Fitting a small binder to a charged helical surface

Charged and polar side chains are comfortable in water, so a binder that covers them must offer something in return. That is the problem on the Imm-5-like domain-containing protein from Erysipelothrix, where a mostly helical site mixes arginines, histidines and glutamines with a few nonpolar residues.

The target sequence: MTDTELLESLLKEAPKHIVVMWAGDCLEHALTLCRYKDVHASASLKATRDWVEGTMATDEARKRALKAHERARELTKTEHVYLLRASGHAAGTTQVKAHGIQCADYALKAVQVGKRSKRSIERKWQLDTLSNYLDKKTS

The starting design, an 83-residue minibinder: SKALKEFAKALKEDPEAFIEFLKTDKAKELLGEENVEILEKAAETGKLKKFMKKVKKFAKKFGFDDPPDILFAVTQHVPDLQQ

Here is the predicted structure of the unmutated complex.
């Protein structure tokens, strides 16, 4: 079973709030590796945290997701476009859990195209991060 | 993923193709059970064709060309189908 196949299997069973936190972690990790800052990426990341804490409504997180996708159209470097698409899907996970893996995939593409890390290393990091959340839940 | 490409293709075709996609387990995985139910109800009440047009126009406006972004365009608009 590949790391991607295992990740998809775990996400199928994971509660939405864990997938939202995890998607935020994938985004944050990619932003750090790419050394990139953008206010709409930051707003989407904050939305994943505030929504899980119960201090942000799903509709507000959705609006931040839309602004991140809008920002992606303005950017010219593919690496940065992928980071803003990841940002939109991270905040979008609050609405539909399936956006979590889309966020992770765009984060993976960003670090790969930017030559920040190997695809296999980043995917393993994403898998380990989700596994850690799920292990804590069962302790 | 293959399921995402099938989803995007079904959305671009006529409403009957999209309705057939909605019946699959892949649709439940991509959209969630609640959204599939809302979309199936829209099909039963004759609202799906107008919804699909609205989503396609939105996707073109915001440059949602790749299958995962098209998925967001759909999920972004599902609440509009609830009264």
């Amino acid at each position: 079973m590949t790391d991607t196949e295992l990740l998809e299997s775990l996400l199928k069973e994971a509660p939405k709030h864990i997938v939202v936190m995890w998607a935020g972690d994938c985004l944050e990790h990619a932003l750090t590796l790419c050394r990139y800052k953008d206010v709409h990426a930051s707003a989407s990341l904050k939305a994943t945290r505030d929504w899980v804490e119960g201090t942000m409504a799903t509709d507000e997180a959705r609006k931040r997701a839309l602004k991140a996708h809008e920002r992606a159209r303005e950017l010219t470097k593919t690496e940065h476009v992928y980071l803003l698409r990841a940002s939109g899907h991270a905040a979008g996970t609050t609405q539909v859990k399936a956006h979590g893996i889309q966020c992770a995939d765009y984060a993976l593409k960003a670090v790969q195209v930017g030559k920040r890390s190997k695809r296999s290393i980043e995917r393993k990091w994403q898998l380990d991060t989700l596994s850690n959340y799920l292990d804590k839940k069962t302790s | 993923s293959k399921a995402l490409k099938e989803f995007a293709k079904a959305l671009k075709e006529d409403p009957e193709a999209f309705i057939e996609f909605l019946k699959t387990d892949k649709a439940k995985e991509l959209l969630g059970e609640e959204n599939v139910e809302i979309l199936e109800k829209a099909a039963e009440t004759g609202k799906l064709k107008k919804f699909m047009k609205k989503v396609k126009k939105f996707a073109k406006k915001f440059g949602f060309d790749d299958p995962p972004d098209i998925l967001f365009a759909v999920t972004q608009h599902v609440p509009d189908l609830q009264q």

All structures and binding effects described here are computed predictions, not laboratory measurements. Each trial makes one replacement in the baseline, meaning the best binder so far.

1. The replacement is F to G at position 72, in the binder's sixth helix, where the ring rests against target A65, L66, H69 and H99. For this variant, predicted affinity declines sharply, so F72 stays. No reliable bound arrangement emerges. Glycine has no side chain and favors helices poorly, so it probably both empties a central contact and weakens the helix.

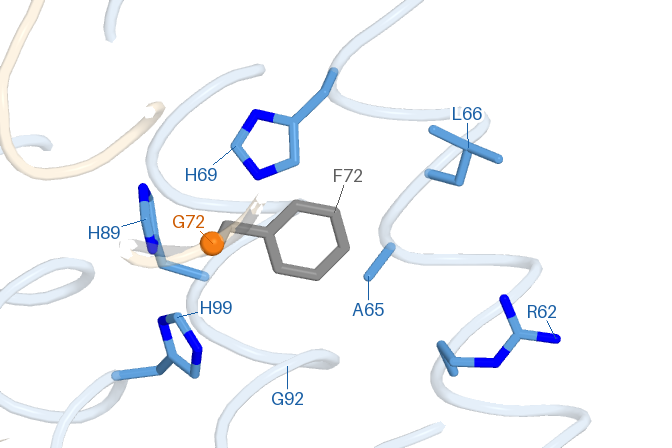
F to G at position 72, with the variant overlaid on the earlier pose near target A65, L66, H69 and H99 (old side chain gray, new residue orange, target residues blue). Only one of the repeated predictions is pictured each time, with dashes for its possible hydrogen bonds; the discussion ignores those that don't recur across predictions.

2. L to E at position 4 alters a first-helix residue that only grazes target Q102. Versus the baseline, the variant is predicted to be a much weaker binder and is dropped. Its placement on the target becomes uncertain. So slight a contact hardly explains this, but leucine may support the binder's own fold where a charge is unwelcome.

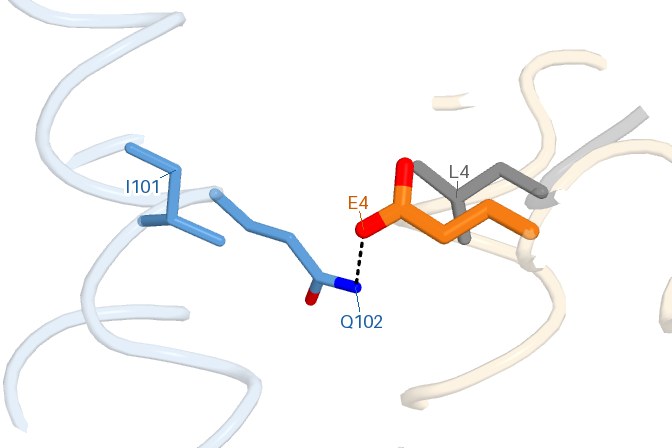
L to E at position 4, beside target I101 and Q102.

3. L to F at position 71 changes a sixth-helix residue lying against target H99. Grafting it onto the baseline improves the predicted grip, and F71 is carried forward. The ring reaches target V96, A98 and Q102 as well as H99, while binder L4 settles against Q102. The broader side chain seems to cover surface that leucine leaves open.

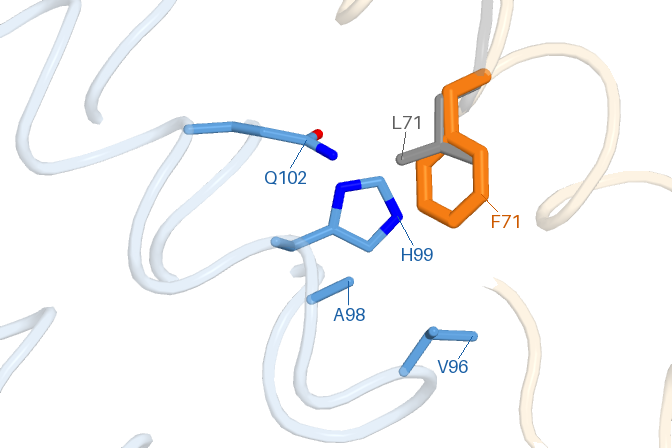
L to F at position 71, with target V96, A98, H99 and Q102.

4. F to Q at position 62 replaces a fifth-helix residue that leans on target E70 and has a backbone hydrogen bond to R73. The modeled complex suggests that this tightens binding, so Q62 joins the baseline. Glutamine only brushes target E70, R73 and R85. Binder P79 gains contact with target R62, while binder D69 loses its packing against target R85 but keeps their salt bridge. The contacts offer no clear explanation, though a flexible polar side chain may suit these charged neighbors.

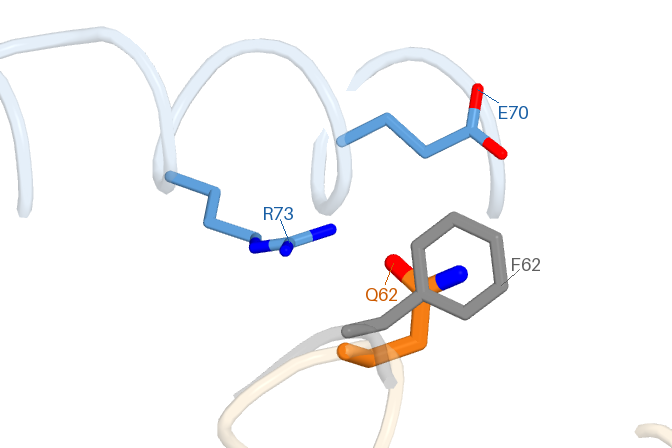
F to Q at position 62, near target E70 and R73.

5. L to F at position 4 enlarges the leucine that now rests on target Q102. My read of the prediction is a large loss in affinity, and L4 remains. The ring touches target A98, I101 and Q102, but binder F71 loses its own contact with Q102. The two rings may compete for space.

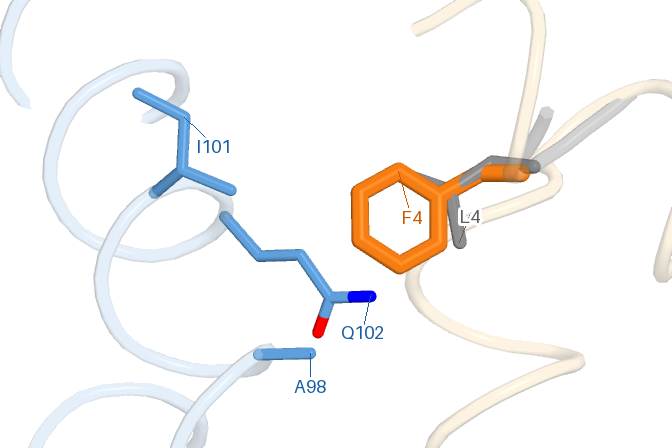
L to F at position 4, with target A98, I101 and Q102.

6. K to R at position 61, in the fifth helix, changes a residue with a backbone hydrogen bond to target R73. For this variant, computed affinity holds about steady, and the baseline keeps K61. Arginine makes the same bond, probably because a backbone interaction depends little on which long, positive side chain is present.

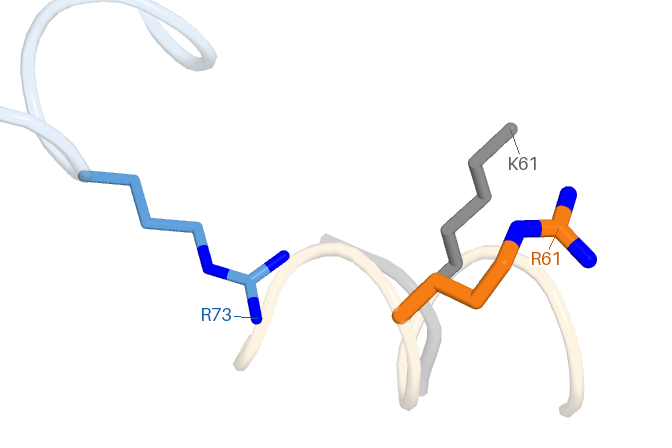
K to R at position 61, beside target R73.

7. D to N at position 69 alters a sixth-helix residue that forms a salt bridge with target R85, hydrogen bonds to H89 and Y106, and lies against Y106. The variant is predicted to bind far more weakly than the baseline, so D69 stays. Asparagine keeps the other contacts, and binder D66 gains a hydrogen bond to target Y106, but the salt bridge disappears. Since the shapes are so similar, the missing charge is the likely cause.

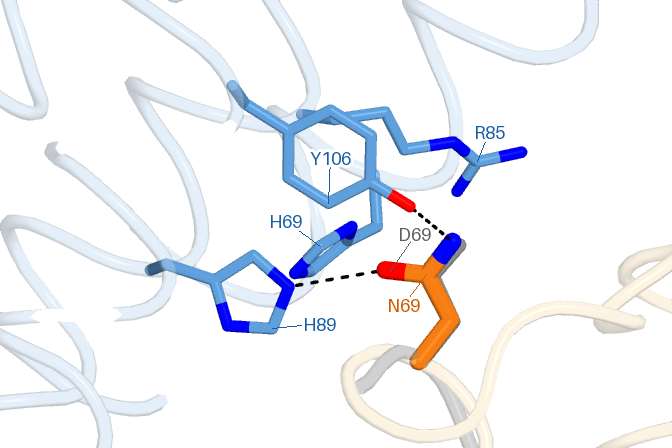
D to N at position 69, among target H69, R85, H89 and Y106.

8. Q to W at position 62 puts a large ring where glutamine skims target E70, R73 and R85. Adding it to the baseline loosens the predicted grip, and Q62 is retained. Tryptophan presses against target E70 and R73, and binder D69 regains its packing with target R85. Covering charged groups with a ring may cost more in lost hydration than the contact repays.

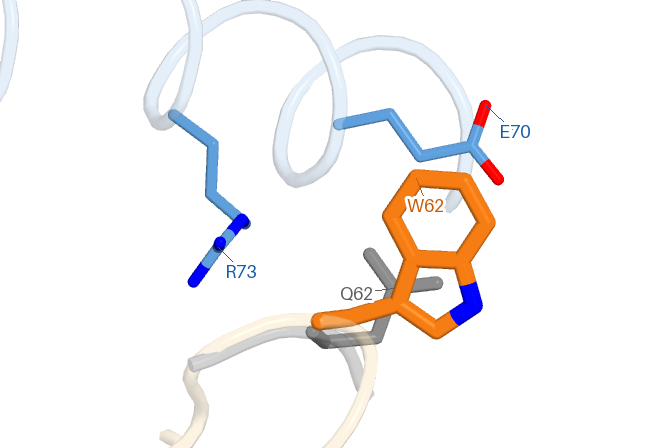
Q to W at position 62, near target E70 and R73.

9. F to Q at position 71 exchanges the ring spanning target V96, A98, H99 and Q102 for an amide. The modeled complex suggests much looser binding, so F71 stays. Glutamine touches only H99. Binder L4 also loses target Q102, and binder Q76 and P79 lose their interactions with target R62. Broad nonpolar coverage here appears to help seat the rest of the interface.

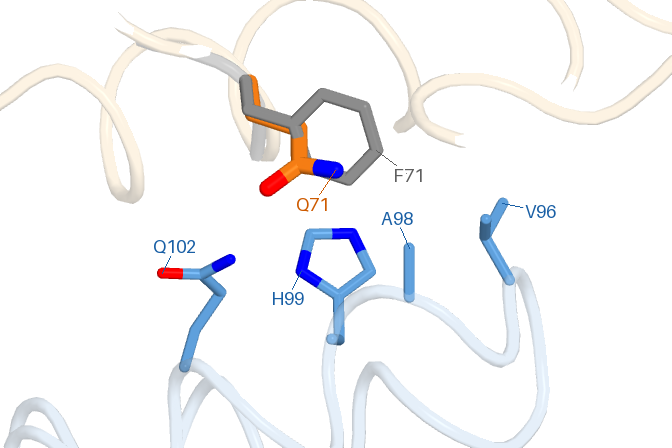
F to Q at position 71, with target V96, A98, H99 and Q102.

10. T to S at position 75 removes a methyl group in the sixth helix. Threonine touches target V96, hydrogen bonds to H99 and has a backbone hydrogen bond to Q95. I read this prediction as a large loss in affinity, and T75 remains. Serine preserves those contacts, so they do not explain the result. Binder K61 loses its bond to target R73 and binder P79 leaves target R62, hinting that the methyl helps position the binder.

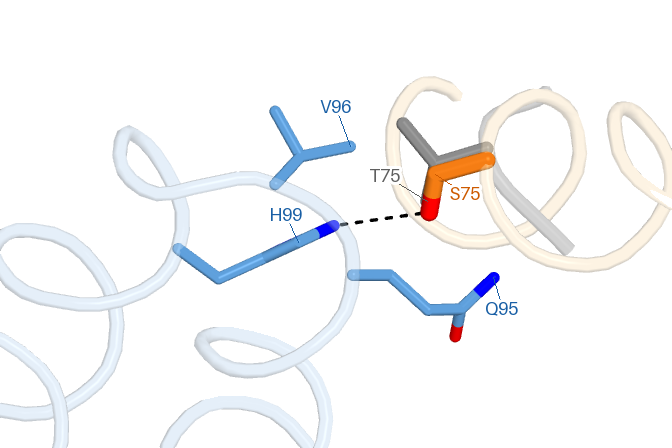
T to S at position 75, beside target Q95, V96 and H99.

11. F to L at position 58 changes a fifth-helix ring that sits against target L66. For this variant, predicted affinity falls steeply, and F58 is kept. Leucine makes no lasting target contact, and the bond from binder K61 to target R73 disappears. Although still nonpolar, leucine probably lacks the ring's reach and flat face.

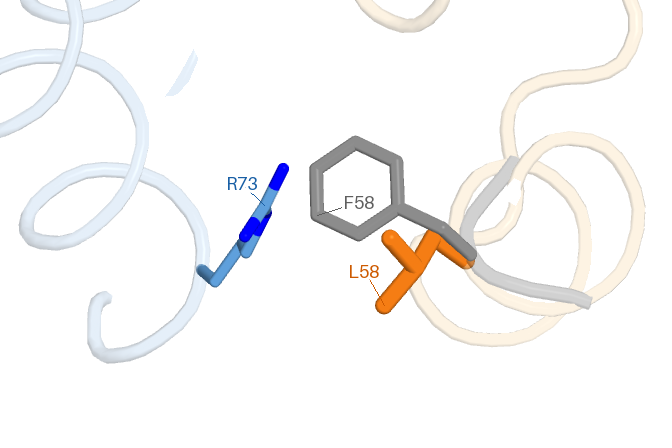
F to L at position 58, with the old binder overlaid on the new pose near target R73.

12. F to W at position 72 enlarges the ring nestled among target A65, L66, H69 and H99. Against the baseline, this variant is expected to be a far weaker binder and is set aside. It finds no dependable docking position. Together with the glycine result, this suggests a pocket closely sized to phenylalanine.

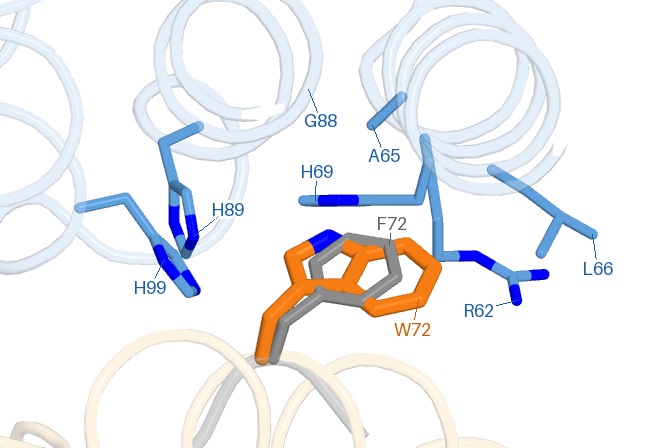
F to W at position 72, among target A65, L66, H69, H89 and H99.

13. Q to Y at position 76 replaces a sixth-helix residue with a backbone hydrogen bond to target R62. Grafting it onto the baseline greatly improves the predicted grip, and Y76 is carried forward. Tyrosine keeps the bond and adds packing against target R62 and L66. Aromatic rings can lie along both arginine and leucine side chains, which plausibly explains the gain.

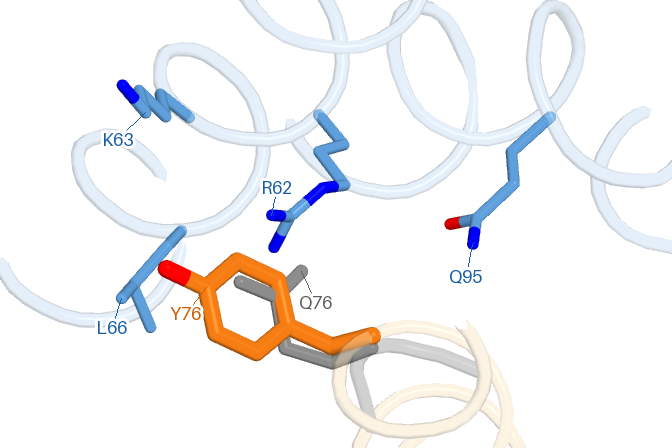
Q to Y at position 76, with target R62, K63, L66 and Q95.

14. L to P at position 30 alters a third-helix residue in faint contact with target V96 and A98. The modeled complex points to much looser binding, so L30 stays. Proline grazes only V96, while binder P68 loses target Y106 and binder F71 loses target Q102. Proline cannot donate a helical hydrogen bond, so it may distort the scaffold behind those contacts.

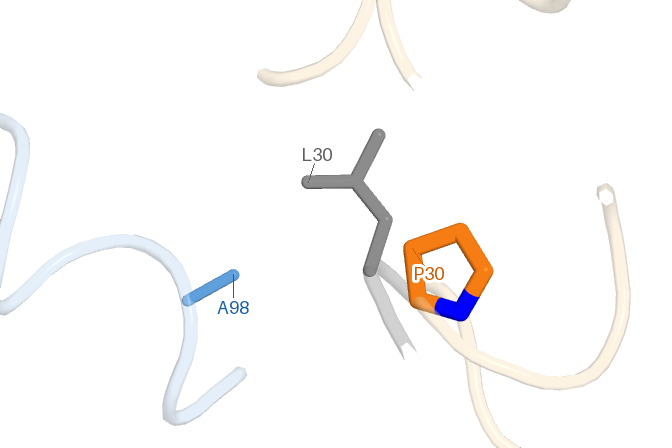
L to P at position 30, near target A98.

15. Q to T at position 62 shortens a side chain that now lightly touches target L66, E70, R73 and R85. My read is a large predicted loss in affinity, and Q62 remains. Threonine has a backbone hydrogen bond to R73, which does not explain the decline. Polarity alone seems insufficient, and a short, branched residue may suit this helix less well than glutamine.

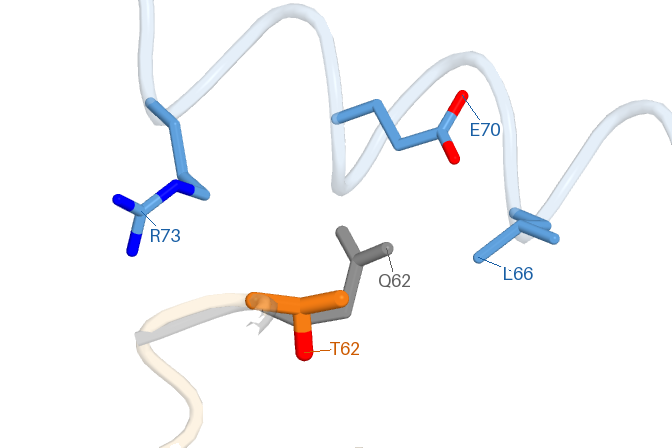
Q to T at position 62, beside target L66, E70 and R73.

16. T to L at position 75 puts a larger, nonpolar residue where threonine bonds to target Q95 and H99 and touches V96. For this variant, computed affinity declines, so T75 stays. The Q95 backbone bond and V96 contact survive, but the H99 bond is gone. Taken with serine's larger decline, this suggests that both the hydroxyl and some nonpolar bulk matter.

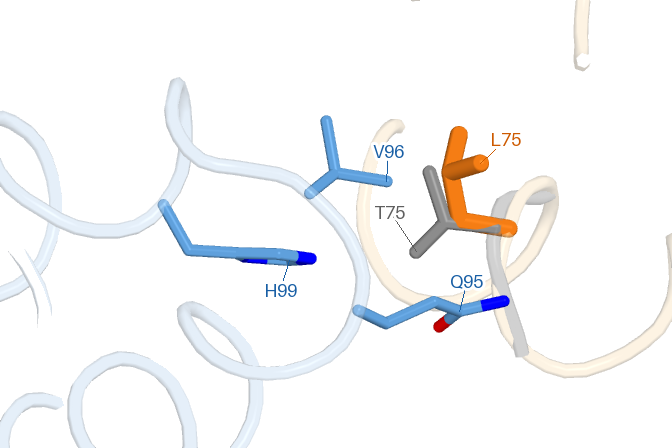
T to L at position 75, with target Q95, V96 and H99.

17. F to M at position 58 swaps the ring on target L66 for a flexible chain. Versus the baseline, the variant is predicted to be much the weaker binder, and F58 stays. Methionine finds no stable target contact and the binder shifts. Binder Q62 gains a backbone bond to target R85, and binder F72 reaches target H89 and Q102. However, binder L4 and P68 both lose target Q102, and P68 also loses target Y106. As the leucine variant suggests, the ring probably anchors this side of the interface.

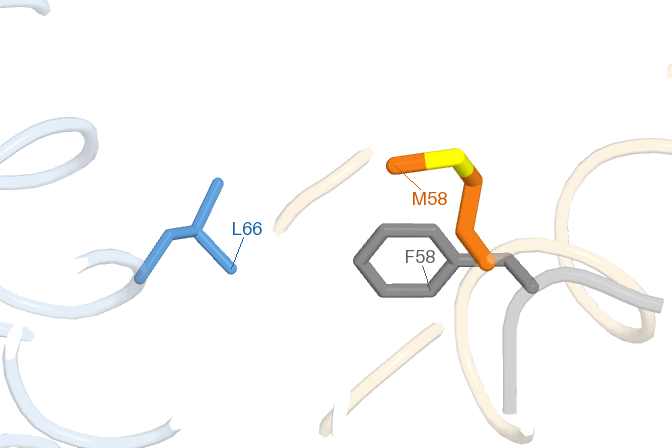
F to M at position 58, beside target L66.

The best design overall carries L to F at position 71, F to Q at position 62 and Q to Y at position 76. It is predicted to bind far better than the start, with a confidently modeled interface.

Its sequence: SKALKEFAKALKEDPEAFIEFLKTDKAKELLGEENVEILEKAAETGKLKKFMKKVKKFAKKQGFDDPPDIFFAVTYHVPDLQQ

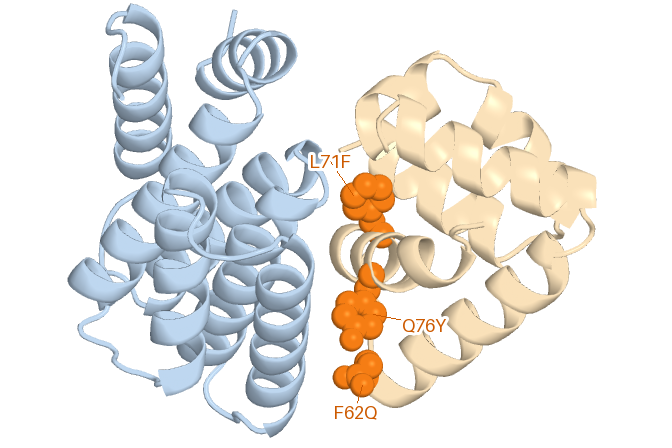
The final complex, with the target pale blue, the binder pale orange and the side chains that differ from the start as orange spheres.

The predictions favor an interface carried by the binder's sixth helix. It needs a closely fitting phenylalanine at 72, another at 71 across target V96, A98, H99 and Q102, and tyrosine at 76 against target R62 and L66. Its polar partners are a negative charge at 69 for target R85 and threonine at 75 for target V96 and H99. On the fifth helix, the predictions favor phenylalanine at 58 and flexible, polar glutamine at 62, while 61 accepts lysine or arginine.

They argue against resizing the ring at 72, giving up the rings at 58 or 71, neutralizing 69, using serine or leucine at 75, or putting an aromatic residue or threonine at 62. They also favor keeping the binder's leucines at 4 and 30, where modest target contact does not make a position safe to change.